Reshaping a nanobody against a PC4-like domain

The target, a Planctomycetia protein containing a transcriptional coactivator p15 (PC4) C-terminal domain: MTDKKKPIDTVRLPGGMKATTWFNTSEKGKTFTTTTITRTFKGKDGFKDSTSFSHDELLKVAKIAEQAYDRITDIKASEADKSNDSSED

The starting nanobody: QVQLQESGGGLVQAGGSLRLSCVASGRELSGYAVVWFRQAPGKERKFVAAIWREYTDYAESVKGRFTISRDNAKNTVHLQMNSLKPEDTAVYYCHSYDDRREVDYWGKGTQVTVSS

Predicted complex (target, then binder):
Amino acid sequence: MTDKKKPIDTVRLPGGMKATTWFNTSEKGKTFTTTTITRTFKGKDGFKDSTSFSHDELLKVAKIAEQAYDRITDIKASEADKSNDSSED
Amino acid sequence: QVQLQESGGGLVQAGGSLRLSCVASGRELSGYAVVWFRQAPGKERKFVAAIWREYTDYAESVKGRFTISRDNAKNTVHLQMNSLKPEDTAVYYCHSYDDRREVDYWGKGTQVTVSS
């Protein structure tokens, strides 16, 4: 358990679609978020995730991307408000 | 002025433990990512661990042995280093980036030496 990465946020839409946002750090020390958009489906050996989408799913991809963007924006703005101080004082 | 100061380094036998601290002045760290790096002699500075809010990230080489944590009341981030190996020998630096001012803040580093 202790070694598994915890996502910042997960947004879900019907049809097994989810957008999962992660905290990441580059080898040079830049921190950033990444978001994976996947669809969970039932395969032969149980549930699996896919990053391929049919034509009919593309508007759902757009919708979930917008929702993820808004939520991460709010999460980042909430932290900026708490830690906003002036180093010029 | 924002300043970061590391402490807690030293000499330790392989298998031992050390706890590093990074204390900030001039800004509260709670809203910013804080990143530990290390630099071995003759090597490039490499990522070790990062914390932002309750979210953490670790270099593969330290997963399960190192734990990053934060004490917001003391404006301090800690790196608990267990099961130390000679390969962990390096100067350890803490770092924070202020994206609003586009400024990097670096501590001066603390030496960790792990003998076999």

The site combined strands bearing the target's Ile8, Phe23 and Thr25 with a helix spanning Ile75 to Ser83. The nanobody's Trp52, in CDR2, packed against both, while CDR1 reached the end of the helix. Numbering is sequential along each chain, not by an antibody scheme. Every structure and change in binding described here was computed, and none was measured. Each variant was built on the running best and compared with it; substituted residues are always the nanobody's.

Predicted binding with Tyr32Trp, Val35Ile and Ala50Ser held about level. Ser50 kept alanine's contact with the target's Phe23 and added a hydrogen bond to Thr25, and Ile35 settled against Gly29. Trp32, however, only grazed the target's Ser83, where tyrosine had packed. Gains and losses may have cancelled, and the starting design stayed in place.

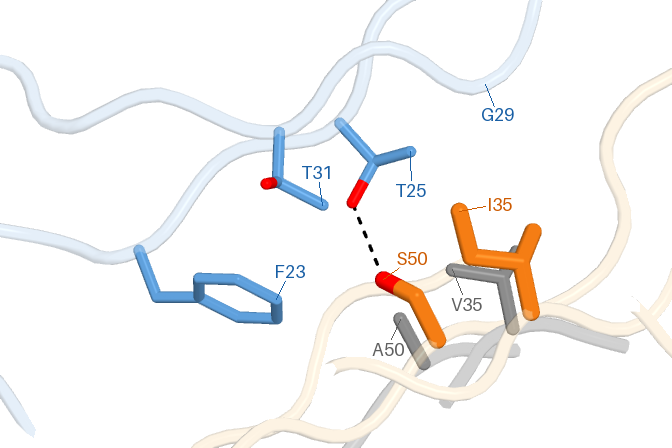
Ala50Ser and Val35Ile near the target's Phe23, Thr25, Gly29 and Thr31, with old side chains gray, new ones orange and target residues blue. Dashes in these pictures mark polar contacts in a single prediction; the text follows the consensus of the predictions, so the two can differ.

For Tyr32Phe with Tyr105Phe, computed affinity showed no real departure from the running best. Each substitution removed a hydroxyl. Phe32 lay against the target's Ser83 as tyrosine had, and position 105 made no lasting contact either way. Neither was kept.

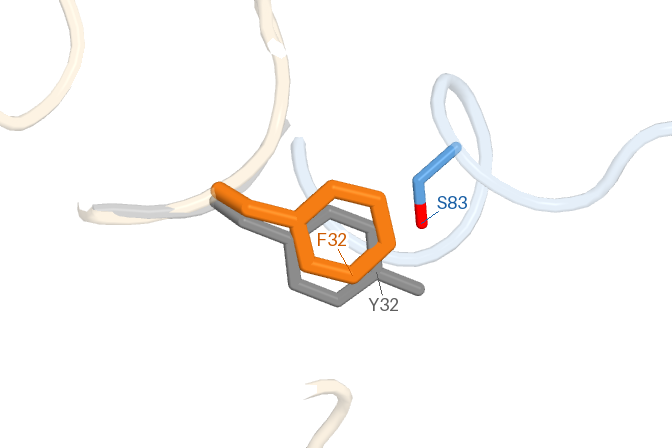
Tyr32Phe beside the target's Ser83.

The Glu28Ser, Ser30Arg and Arg53Met substitutions enhanced predicted affinity. Met53 gave up arginine's salt bridge to the target's Glu79 but packed on both that residue and Ile75, a suitable partner for a nonpolar chain. Arg30 took up a bridge to Glu79, which serine had only brushed, and leaned on Lys82 despite their like charges. Ser28 lost a faint contact with Lys82. No single substitution could be credited, and all three entered the running best.

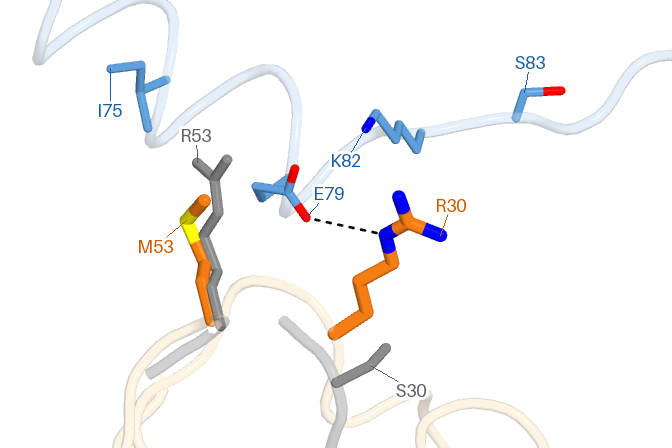
Arg53Met and Ser30Arg with the target's Ile75, Glu79, Lys82 and Ser83.

On the next prediction, Ala50Pro, Tyr55Lys and Asp57Met would make binding much weaker. No reliable bound arrangement emerged, leaving only the old contacts to reason from. Ala50 and Tyr55 had packed on the target's Phe23, and Asp57 had hydrogen-bonded to Thr25 and paired with Lys5. Methionine could not replace those polar links, lysine put charge by a nonpolar patch, and proline may have distorted the backbone. The set was dropped.

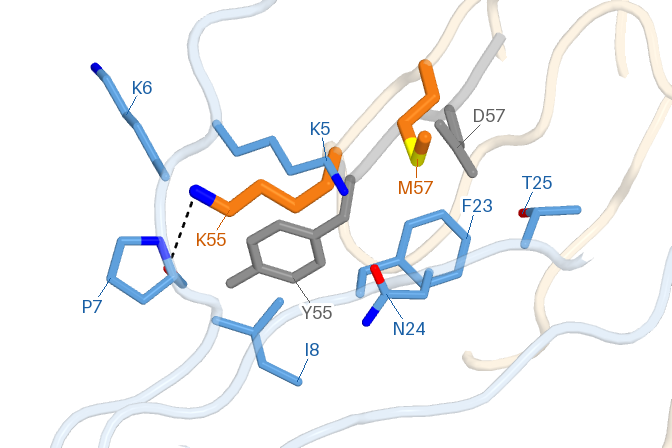
Asp57Met and Tyr55Lys by the target's Lys5 to Ile8 and Phe23 to Thr25.

Tyr32Met with Asp57Phe made modelled binding far weaker, again without a trustworthy complex. Tyr32 had no stable contact to lose by this stage, so suspicion fell on position 57, where a bulky ring could not reproduce aspartate's bonds to the target's Lys5 and Thr25. The pair was discarded.

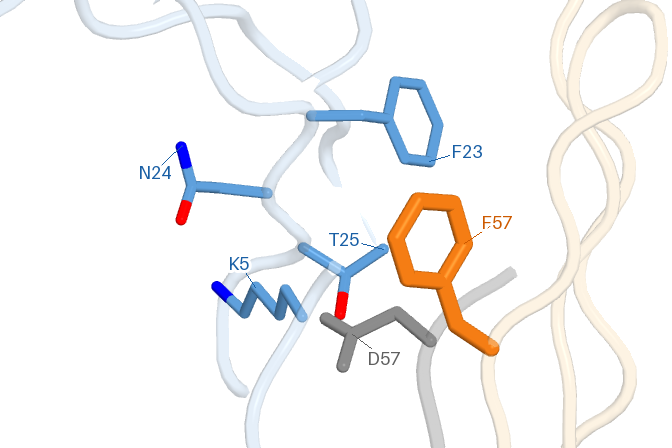
Asp57Phe near the target's Lys5, Phe23, Asn24 and Thr25.

In the variant carrying Arg30Leu, Tyr32Arg and Glu54Ile, predicted binding was roughly preserved. Salt bridges from Arg30 to the target's Glu79 and from Glu54 to Lys6 disappeared. In exchange, Leu30 packed on Lys82 without a like charge and formed a backbone hydrogen bond with Ser83, against which Arg32 also packed. The bridges seemed replaceable, but the running best stood.

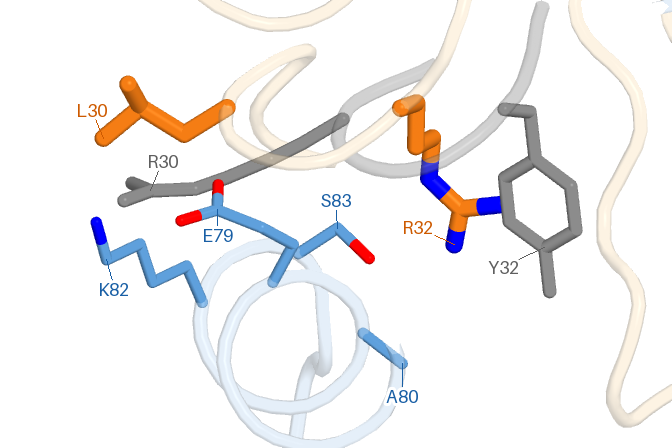
Arg30Leu and Tyr32Arg with the target's Glu79, Ala80, Lys82 and Ser83.

Binding with Tyr32Met and Asp57Asn was predicted to improve, and both were carried forward. Met32 only skimmed the target's Ser83. Asn57 traded the Lys5 salt bridge for a hydrogen bond, kept a bond to Thr25, packed on Asn24 and bonded to the backbone of Phe23. Unlike aspartate, an amide can donate as well as accept hydrogen bonds, which suits an exposed strand edge. Since Met32 had also accompanied Phe57, the gulf between those two variants came from position 57.

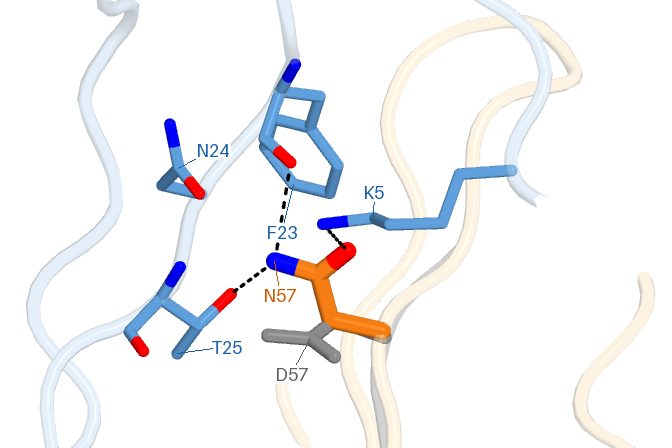
Asp57Asn beside the target's Lys5, Phe23, Asn24 and Thr25.

Predicted affinity with Arg30Ser and Met53Arg stayed close to that of the running best. These reversions restored the salt bridge from position 53 to the target's Glu79, but Ser30 lost arginine's packing on Lys82 and its backbone bond to Ser83. Either arrangement apparently served the helix in this background, so Arg30 and Met53 remained.

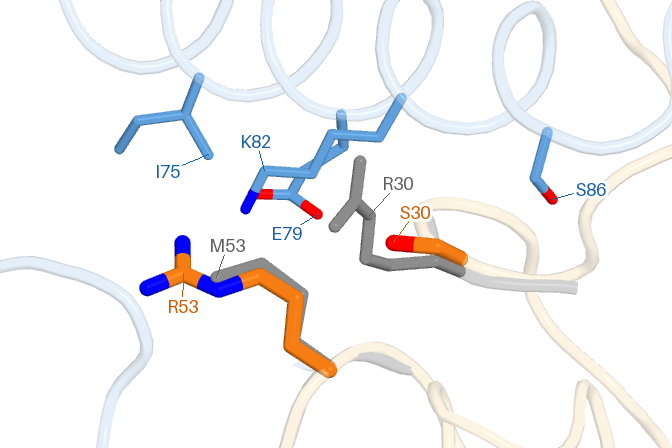
Arg30Ser and Met53Arg near the target's Ile75, Glu79, Lys82 and Ser86.

The Ser28Asp and Arg30Gly substitutions were about neutral for computed affinity and were not adopted. Position 28 touched the target only lightly before and after. Gly30 shed the contacts with the target's Lys82 and Ser83, while the nanobody's Arg27 gained a hydrogen bond to the Ser83 backbone. CDR1 seemed able to hold this spot in several ways.

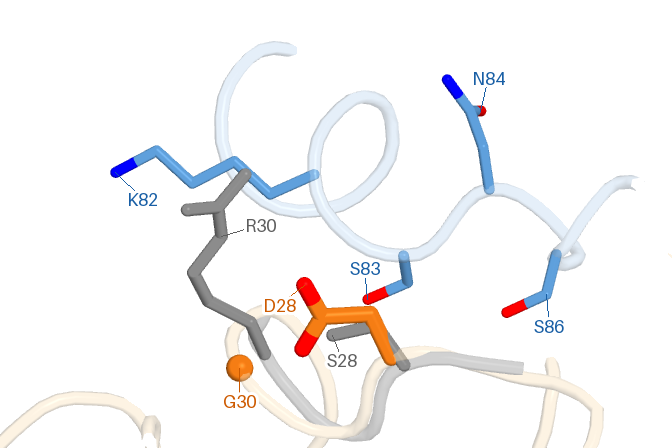
Arg30Gly and Ser28Asp by the target's Lys82, Ser83, Asn84 and Ser86.

According to the prediction, Thr56Pro and Val103Lys would make binding stronger, and they joined the running best. The contacts did not explain why. Pro56, like threonine, merely brushed the target's Phe23, and position 103 had no consistent partner. Arg30 regained its bridge to the target's Glu79, but Trp52 lost its packing there and Asn57 its bond to Lys5. Proline may have stiffened CDR2 in a useful shape.

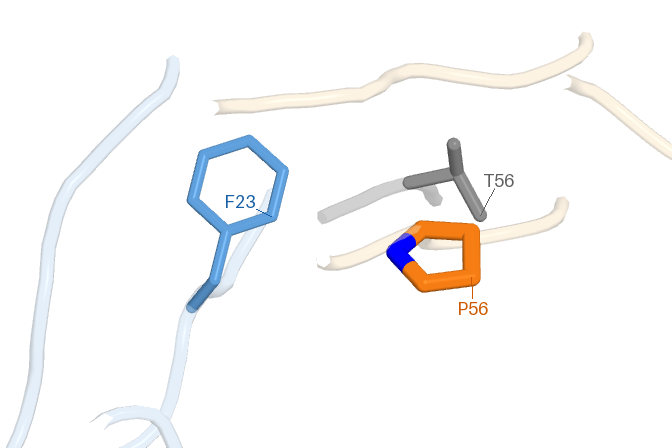
Thr56Pro next to the target's Phe23.

Leu29Ile with Tyr55Val made predicted binding stronger, and both were retained. Val55 relinquished tyrosine's contact with the target's Pro7 and its bond to the Ile8 backbone, yet still packed on Ile8 and Phe23, so a compact nonpolar group apparently sufficed. Ile29 itself hardly met the target's Ser83, but its neighbours Arg27 and Gly31 gained hydrogen bonds to that residue and Met32 packed on it, while Arg30 lost its bridge to Glu79. A better-seated CDR1 may have contributed.

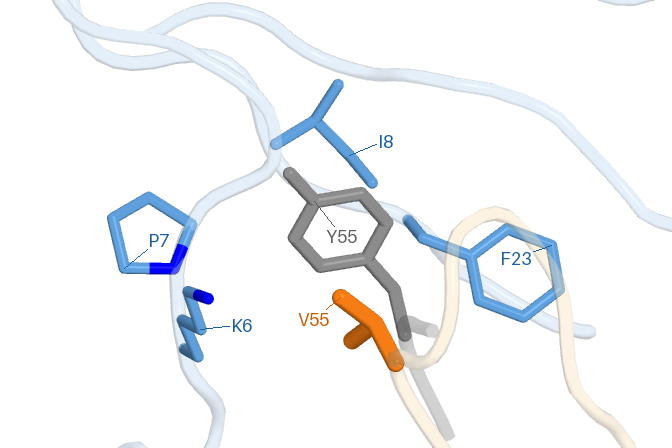
Tyr55Val with the target's Lys6, Pro7, Ile8 and Phe23.

In the variant combining Gly31Pro, Asn57Asp and Arg100Ser, modelled binding was greatly diminished. Pro31 lost glycine's backbone bond to the target's Ser83, and nearby CDR1 contacts went too. Asp57 still bonded to Thr25 but lost the Phe23 backbone bond and its packing along the strand. Ser100 abandoned arginine's contact with Ala80 and salt bridge to Asp81. With three regions disturbed, the blame could not be apportioned, and none was kept.

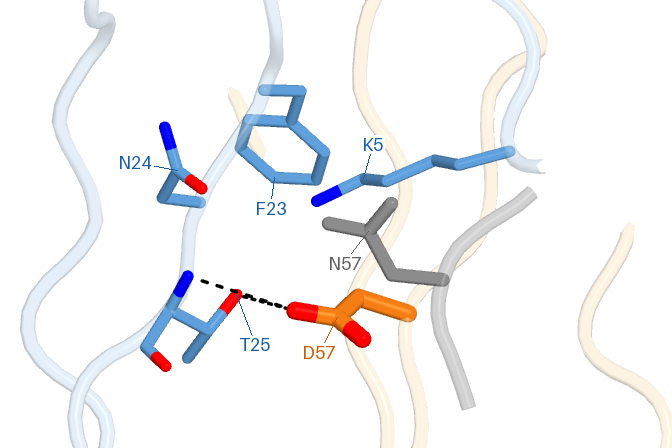
Asn57Asp near the target's Lys5, Phe23, Asn24 and Thr25.

Predicted binding with Ile29Ser and Asn57Tyr worsened sharply, and no dependable complex was found. Ile29 had made little contact, though it may have supported its loop. Asn57 had bonded closely to the target's Phe23 and Thr25, and a large ring probably could not fit the same way. The running best was unchanged.

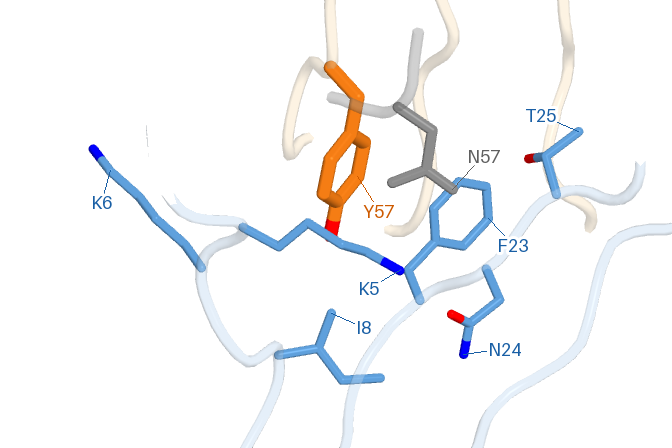
Asn57Tyr among the target's Lys5, Lys6, Ile8 and Phe23 to Thr25.

For Met53Thr with Asn57Lys, computed affinity fell far below the running best. The shorter Thr53 scarcely reached the target's Ile8 and Ile75, where methionine had packed. Lys57 kept the bond to the Phe23 backbone but lost those to Thr25 and brought a positive charge close to Lys5. CDR1 also lost bonds to Ser83. New contacts along the helix evidently did not compensate, and the pair was set aside.

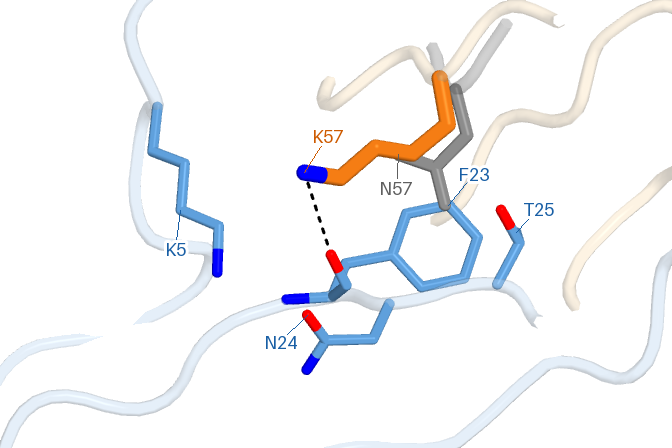
Asn57Lys with the target's Lys5, Phe23, Asn24 and Thr25.

The Val55Pro and Asn57Phe substitutions greatly reduced predicted affinity and were rejected. No convincing complex formed. Phenylalanine again removed the hydrogen-bonding side chain facing the target's Thr25, while a second proline beside Pro56 may have disturbed the packing that valine had made on Ile8 and Phe23.

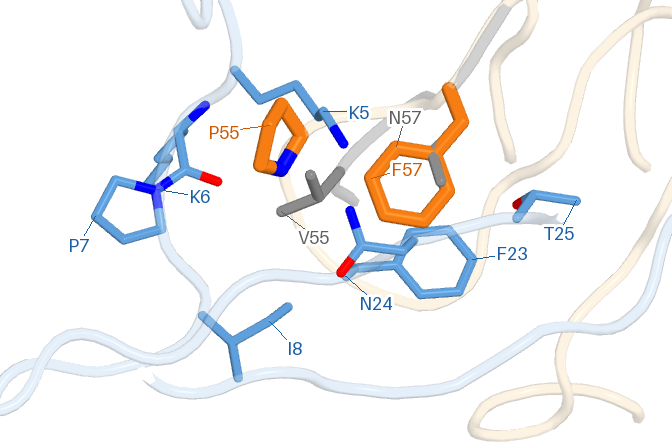
Asn57Phe and Val55Pro, laid onto the earlier design's pose, by the target's Lys5 to Ile8 and Phe23 to Thr25.

By prediction, Ile51Thr and Arg100Lys would leave binding little different. Position 51 only grazed the target's Phe23 in either form. Lys100 lost the packing on Ala80 but preserved the salt bridge to Asp81, suggesting that the charge was the more useful feature. Neither was carried forward.

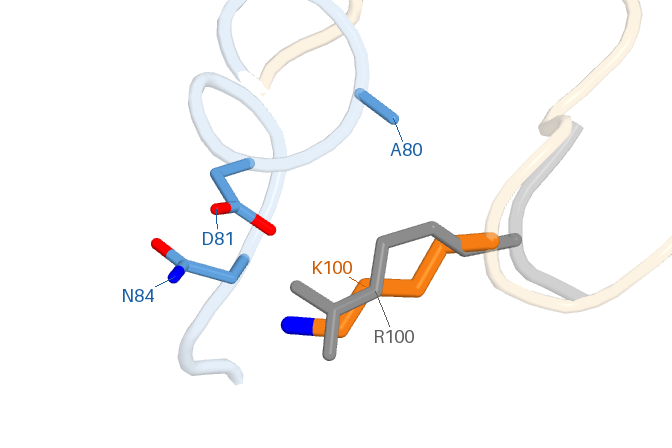
Arg100Lys beside the target's Ala80, Asp81 and Asn84.

The overall best design carried Glu28Ser, Leu29Ile, Ser30Arg, Tyr32Met, Arg53Met, Tyr55Val, Thr56Pro, Asp57Asn and Val103Lys. It was predicted to bind far better than the start, although confidence in its modelled interface was only moderate.

Its sequence: QVQLQESGGGLVQAGGSLRLSCVASGRSIRGMAVVWFRQAPGKERKFVAAIWMEVPNYAESVKGRFTISRDNAKNTVHLQMNSLKPEDTAVYYCHSYDDRREKDYWGKGTQVTVSS

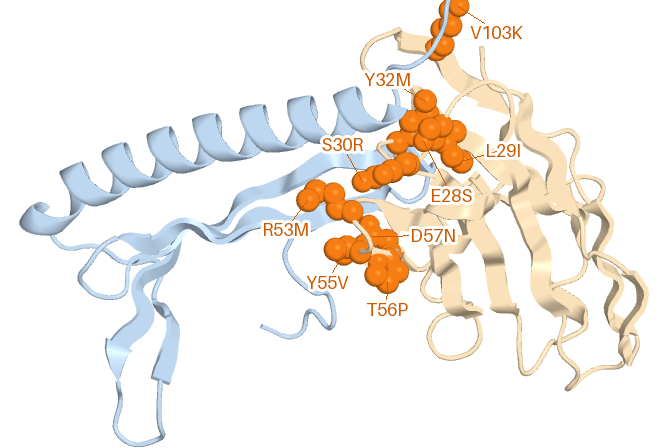
The whole final complex, with the target pale blue, the nanobody pale orange and side chains that differ from the start as orange spheres.

Against this target, the predictions favored a small, neutral side chain at the nanobody's position 57 that could hydrogen-bond along the target's Phe23 to Thr25, with asparagine the best tried. Beside it they favored nonpolar cover for the target's Ile8, Phe23 and Ile75, supplied by Ala50, the never-substituted Trp52, Met53 and Val55, although arginine also served at 53. Along the helix and beyond, the best design used CDR1 backbone bonds to the target's Ser83, a positive charge at 100 facing Asp81, and the untested Arg101 facing Asp89. Side chains at 30 and 32 could vary widely.

The clearest thing to avoid was an aromatic ring, methionine or lysine at 57, since every variant carrying one was predicted to bind far worse. Proline at 31, 50 or 55, lysine at 55, serine at 29 or 100, and threonine at 53 also deserved caution, though each appeared only alongside a change at 57 and was never judged alone.